Scientist: The target is an HPt domain-containing protein from Aureispira: MKLILDLTFIKSVCHDDQDFINEVLDTFLIEMPKDIAQMNQAVTDQDVVIIGRMAHKIKSTLQTLGLFELKELALQIEQLAKVVPPDLSILTLSKEFIKHMDGVYPNAKKLIC

The starting minibinder is: SIYAELIEIAQEQRGNLIAEAMEADKQGKLTEEVKDYYHKALKAVFAAIKVNIKPVQEEEAAQGLLNN

In silico complex, binder last:
């Protein structure tokens, strides 16, 4: 699983505006732990609806920061949340996803300059 | 709270902007003028999120004091 941020796209759009890129990274470091905590609580509660909503929201943030393998995993979780009847493999997949995210934060912090 | 709702609206707008810009890039339509648009739009969205973070943190701290 690739846990290194790829900022190529957002830097291109934003003309390498490092002050703004730092703001994007700071915002990620505030937002993502809160979103992951909500997803983790939903996994504990076995609340597939909330797992799917959190996967959708997290997927968008991961795309912004070029974490494309993790984004594809979040997409798979979102798609599983729509399956009827619920496929409880979503709980295992979500636990693996949440664990991978622990490795992202140090990599994001290293990019703030 | 209204502040948390404003953050969620801005977060959705942010995601839509990035997806639109990536789609434009796939179509070869992400010109310098289009990049300028998305740069400004993203700055505005992040500013909206940032303005509402402190009120949310103050609400959470106040609730924690009441619960302790």
């Amino acid at each position: 699983m690739k846990l290194i941020l790829d900022l190529t796209f957002i830097k291109s759009v934003c003309h390498d505006d490092q002050d703004f890129i730092n703001e994007v990274l700071d915002t990620f470091l505030i937002e993502m732990p809160k979103d992951i905590a909500q997803m983790n609580q939903a996994v504990t509660d076995q609340d597939v609806v909330i797992i799917g909503r959190m996967a959708h929201k997290i997927k968008s943030t991961l795309q912004t920061l070029g974490l494309f393998e993790l984004k594809e995993l979040a997409l798979q979780i979102e798609q599983l949340a729509k399956v009827v009847p619920p496929d409880l493999s979503i709980l295992t997949l979500s636990k693996e996803f949440i664990k991978h995210m622990d490795g992202v934060y140090p990599n994001a912090k290293k990019l703030i300059c | 709270s209204i502040y948390a709702e404003l953050i969620e609206i801005a977060q959705e707008q942010r995601g839509n902007l990035i997806a639109e810009a990536m789609e434009a890039d796939k179509q070869g339509k992400l010109t310098e003028e289009v990049k300028d648009y998305y740069h400004k739009a993203l700055k505005a969205v992040f500013a909206a999120i940032k303005v509402n973070i402190k009120p949310v943190q103050e609400e959470e701290a106040a609730q924690g004091l009441l619960n302790n």

Colleague: Every structure and change in binding we discuss is predicted, not measured.

Scientist: Where does the binder with K43R stand relative to the starting design?

Colleague: Level with it in predicted binding. Lys43, in the binder's second helix, lies against the target's Phe20 and forms a salt bridge with its Asp17. Arginine keeps the ring contact but drops the bridge, which suggests the bridge is dispensable. The starting design remains the parent.

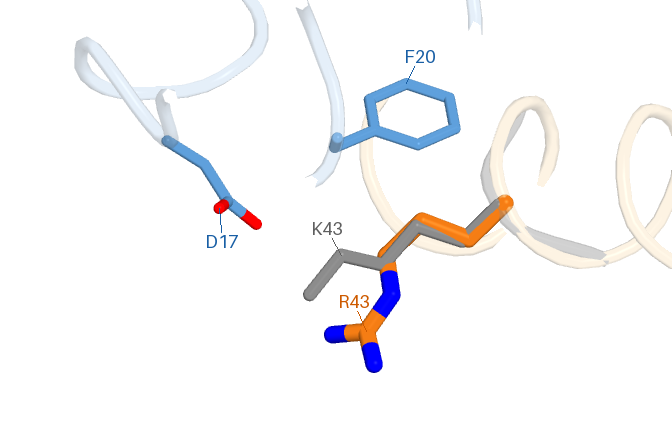
K43R beside the target's Asp17 and Phe20, with the old side chain gray, the new one orange and target residues blue. In every panel, a dashed line is a polar contact in that particular model; some don't hold up in repeat predictions, and the text doesn't count them.

Scientist: Does the K35F design lose affinity?

Colleague: Yes, the predicted loss is large, so the parent stays. Lys35, in the second helix, hydrogen-bonds to the target's Ser12 and rests against Ser12 and Val13. Phenylalanine's ring cannot make that bond and may fit poorly, but this design cannot be placed reliably on the target, so that is inference.

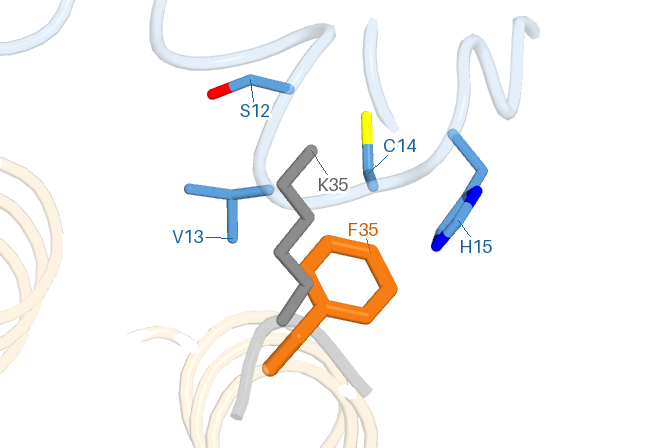
K35F with the target's Ser12, Val13, Cys14 and His15.

Scientist: Is the binder worse after E58A?

Colleague: No, it is expected to bind about the same. Neither glutamate nor alanine at this second-helix position keeps contact with the target, so the charge probably matters little. The mutation is not kept.

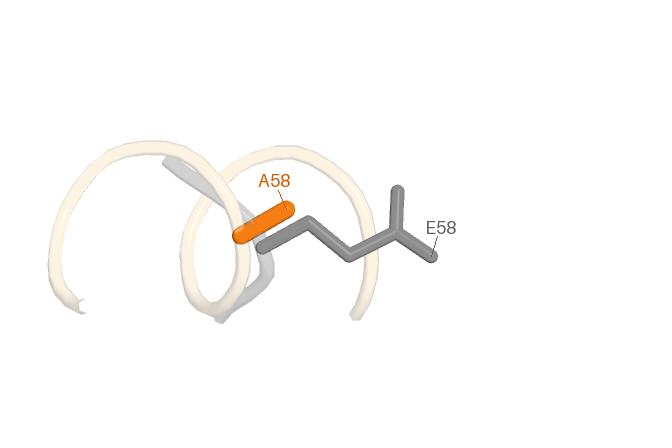
E58A, with no target residue near enough to draw.

Scientist: How does Q11L compare with the parent?

Colleague: It comes out ahead in predicted binding and becomes the parent. Gln11, in the first helix, hydrogen-bonds to the target's Glu31 and Lys57. Leucine gives up those bonds but still lies against Glu31, which the binder's Ile7 now touches too. The binder's Arg14 trades its salt bridge with Glu31 for packing and a hydrogen bond with the target's Thr61. A nonpolar side chain may let this helix settle more favorably.

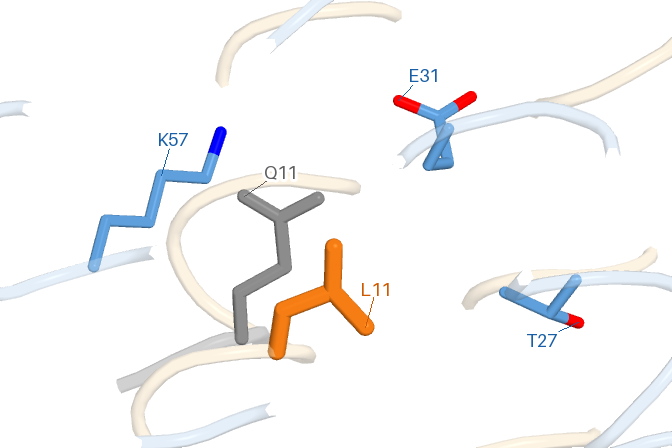
Q11L with the target's Thr27, Glu31 and Lys57.

Scientist: Does K35A cost affinity?

Colleague: Yes, a great deal in the prediction, and it is dropped. Alanine still touches the target's Val13 but cannot reach Ser12. The first helix's recent gains also unravel: Ile7 and Leu11 leave the target's Glu31, and Arg14 returns to it. Since phenylalanine also fares badly here, lysine's combination of reach and a polar tip seems important.

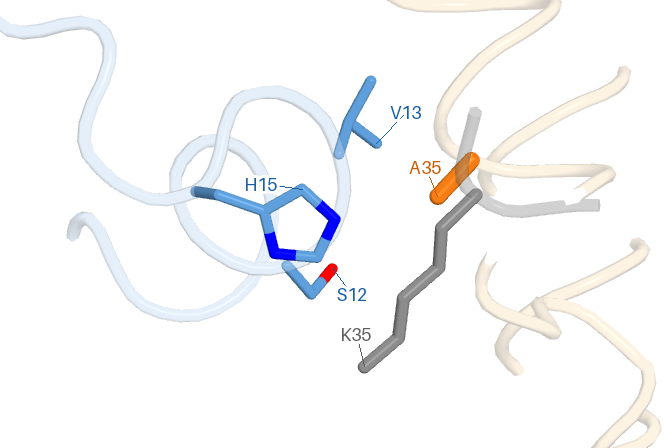
K35A with the target's Ser12, Val13 and His15.

Scientist: Is it a worse binder with E8K?

Colleague: Yes, it is predicted to bind far worse, so Glu8 stays. Both side chains at this first-helix position only graze the target's Lys57, so contacts don't explain the drop. Replacing a negative charge near that lysine with a positive one may be responsible.

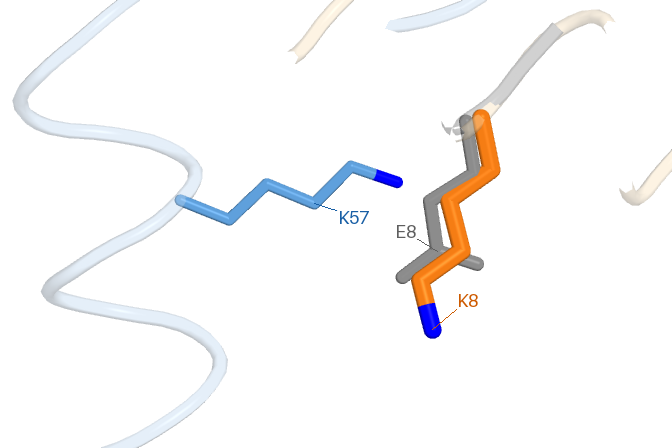
E8K near the target's Lys57.

Scientist: Where does a design with I7W, M22E and F46H stand?

Colleague: Far behind the parent in predicted binding, and none is kept. In the first helix, Trp7 touches the target's Glu31 as isoleucine does. Glu22 keeps methionine's contact with the target's Phe9 and hydrogen-bonds to Gln63, but loses Phe68. In the second helix, His46 retains phenylalanine's contacts with the target's Phe20, Val24 and Thr27, adding hydrogen bonds to Thr27 and the Glu23 backbone. Putting polar groups against hydrophobic patches could cost more than those bonds repay, though no mutation can be singled out.

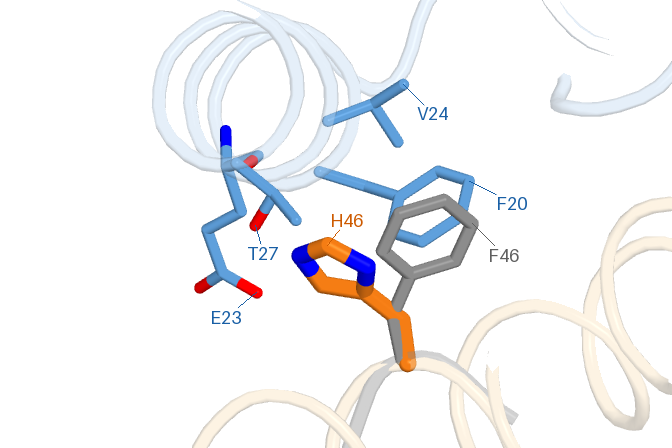
F46H with the target's Phe20, Glu23, Val24 and Thr27.

Scientist: Is affinity lost with L11N, I18T and Q57F together?

Colleague: Yes, computed affinity falls sharply, and the parent stands. Asn11 loses leucine's contact with the target's Glu31. Further along the first helix, Ile18 rests against the target's Thr64; threonine adds a hydrogen bond there and touches Gln63. The binder's Gln57, in the second helix, only brushes the target's Ile30, and phenylalanine makes no lasting contact. Lost nonpolar surface on the first helix is a plausible cause, but the effects are entangled.

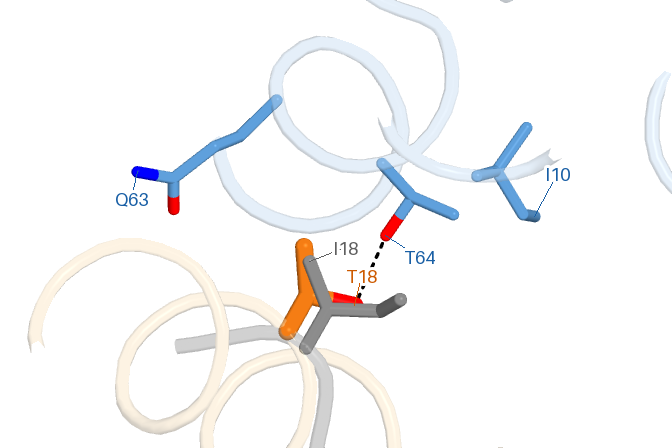
I18T with the target's Ile10, Gln63 and Thr64.

Scientist: Does the binder do worse after A21L, D36N and L42I?

Colleague: Yes, much worse by prediction, so all are discarded. In the parent, first-helix Ala21 sits against the target's Phe9, while second-helix Asp36 hydrogen-bonds to its His15 and Leu42 meets its Phe20. Leucine might crowd Phe9, asparagine removes a charge, and isoleucine branches closer to the backbone. With no dependable model of this complex, I cannot say which matters.

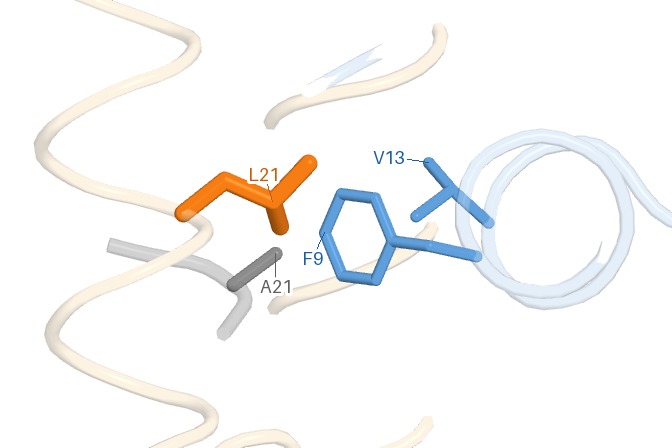
A21L with the target's Phe9 and Val13.

Scientist: How does the design with E32R, Y38M and F46L rank?

Colleague: Its predicted binding is far below the parent's, and it is set aside. All three lie in the second helix. Arg32 loses glutamate's hydrogen bond to the target's His15. Met38 meets the target's Phe9 and Val13, where tyrosine only skims Val13. Leu46 keeps phenylalanine's partners and adds the target's Glu23. Meanwhile, the binder's Leu11 and Arg14 lose some contacts. The charge reversal or the missing rings could be responsible; touching more residues is evidently not enough.

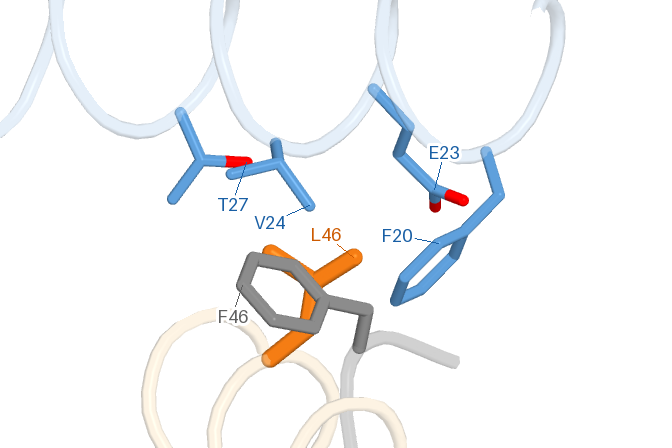
F46L with the target's Phe20, Glu23, Val24 and Thr27.

Scientist: Do M22L, L42H and E60S reduce affinity?

Colleague: Yes, the expected loss is large, and the parent is unchanged. Its Met22 fits against the target's Phe9, Gln63 and Phe68, Leu42 covers Phe20, and second-helix Glu60 forms a salt bridge with the target's Lys34. The mutations substitute a branched chain for a flexible one, put a polar ring by Phe20 and remove the bridging charge. Any could hurt, and the binder's position is too uncertain to tell.

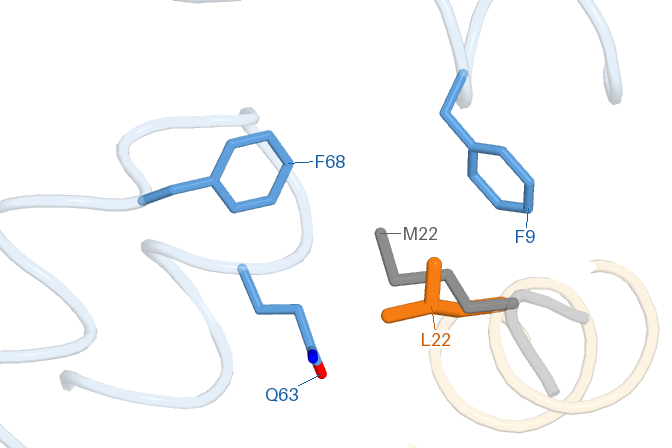
M22L, laid onto the earlier design's pose, with the target's Phe9, Gln63 and Phe68.

Scientist: Is binding worse with E8M alone?

Colleague: Yes, far worse in the prediction, so it is not adopted. Methionine makes fuller contact with the target's Lys57 than glutamate does, but the binder's Leu11 leaves the target's Glu31, and Arg14 loses a hydrogen bond to the target's Thr64. Both neutral and positive replacements at position 8 fare badly, suggesting that the negative charge itself helps.

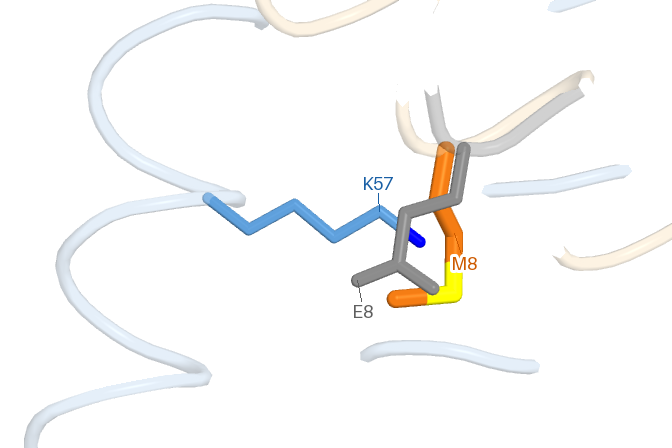
E8M near the target's Lys57.

Scientist: Where do I7K, K35L and Q57W leave the binder?

Colleague: Far behind in predicted binding, with none carried forward. No trustworthy arrangement emerges, so the new contacts are unknown. Lysine replaces the nonpolar Ile7 beside the target's Glu31, tryptophan adds bulk near its Ile30, and Leu35 cannot hydrogen-bond to its Ser12. That fits the other Lys35 replacements, although this design doesn't isolate it.

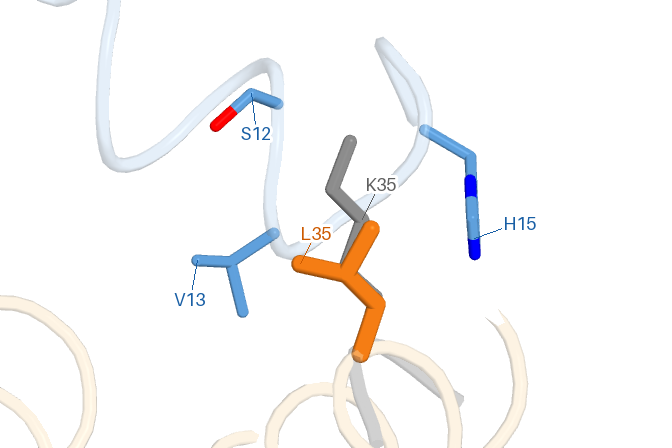
K35L with the target's Ser12, Val13 and His15.

Scientist: Does the design with Q27E, H39Y and P55K lose affinity?

Colleague: No, it is predicted to gain affinity, and it becomes the parent. Binder positions 27, in the first helix, and 55, in the second, make no lasting target contact before or after. Second-helix Tyr39 keeps histidine's contacts with the target's Cys14 and Asp17, including the Asp17 hydrogen bond, and also reaches His15. The binder's Glu32 loses its bond to His15, and Lys43 its bridge to Asp17. The larger ring may cover this loop better, but replacing proline could also steady the helix, so the credit belongs to the set.

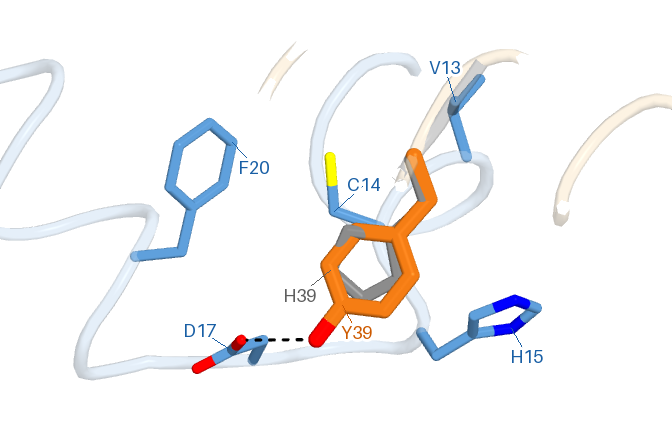
H39Y with the target's Val13, Cys14, His15, Asp17 and Phe20.

Scientist: Is the binder worse after L42K?

Colleague: Yes, it is predicted to bind far worse, and Leu42 stays. Leucine supplies a nonpolar partner for the target's Phe20, whereas lysine would bring a charge into that hydrophobic patch. This is a likely explanation only, since the complex cannot be modelled with confidence.

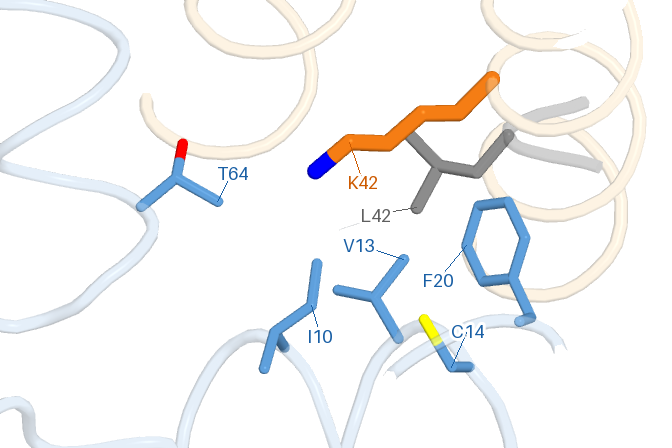
L42K with the target's Ile10, Val13, Cys14, Phe20 and Thr64.

Scientist: How does a design with I18V, M22F and Y38L compare?

Colleague: It falls behind the parent in predicted binding and is not kept. The shorter Val18 retains the target's Thr64 and adds Gln63, but loses isoleucine's contact with Ile10. Phe22 keeps methionine's contacts with the target's Phe9 and Gln63 and adds Phe68. Leu38, like tyrosine, just skims the target's Val13, while the binder's Tyr39 shifts from His15 toward Val13 and Phe20. All three stay hydrophobic, so shape may be the issue, though their contributions cannot be separated.

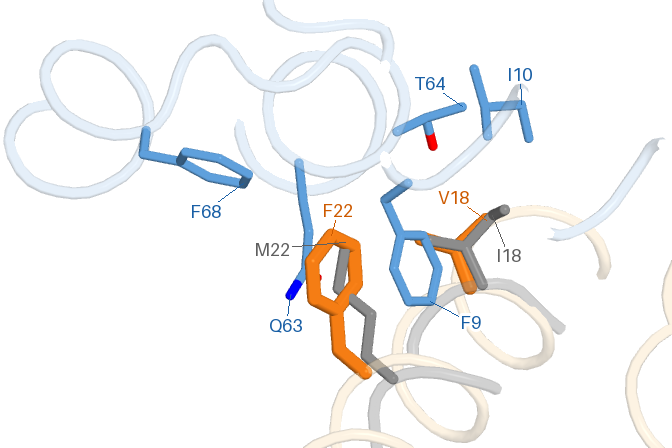
M22F and I18V with the target's Phe9, Ile10, Gln63, Thr64 and Phe68.

Scientist: Which design is best overall?

Colleague: The one carrying Q11L, Q27E, H39Y and P55K, which is predicted to bind far better than the start: SIYAELIEIALEQRGNLIAEAMEADKEGKLTEEVKDYYYKALKAVFAAIKVNIKKVQEEEAAQGLLNN

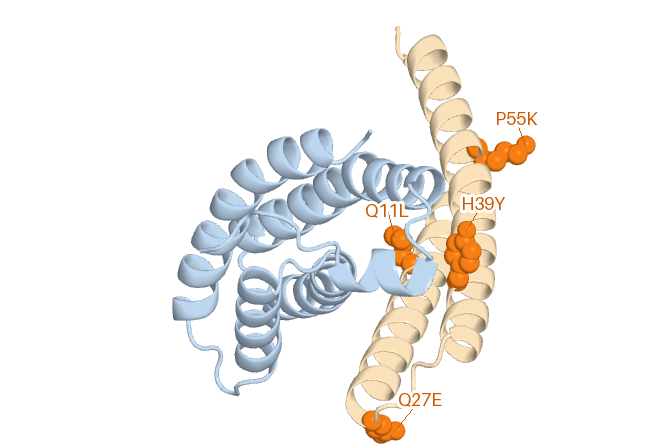
The whole final complex, with the target pale blue, the binder pale orange and side chains that differ from the start as orange spheres.

Scientist: What does this target want from a binder?

Colleague: The predictions favor hydrophobic cover for its exposed phenylalanines: the binder's Ala21, Met22 and Leu30 around Phe9, and Leu42 and Phe46 against Phe20. Binder Ile18 meets the target's Ile10 and Thr64, and Ile53 its Thr27 and Ile30. Favored polar partners are Lys35 for the target's Ser12, Arg14 for its Thr61 and Thr64, and Tyr39 for its loop at Asp17.

They also favor leucine over glutamine at binder position 11 and an acidic side chain at 8. The clearest things to avoid are replacing Lys35, removing Glu8's charge and putting a positive charge at 42. Evidence at 18, 21, 22, 39 and 46 is less direct, since those mutations only come in groups. Extra hydrogen bonds or salt bridges do not by themselves promise better predicted binding.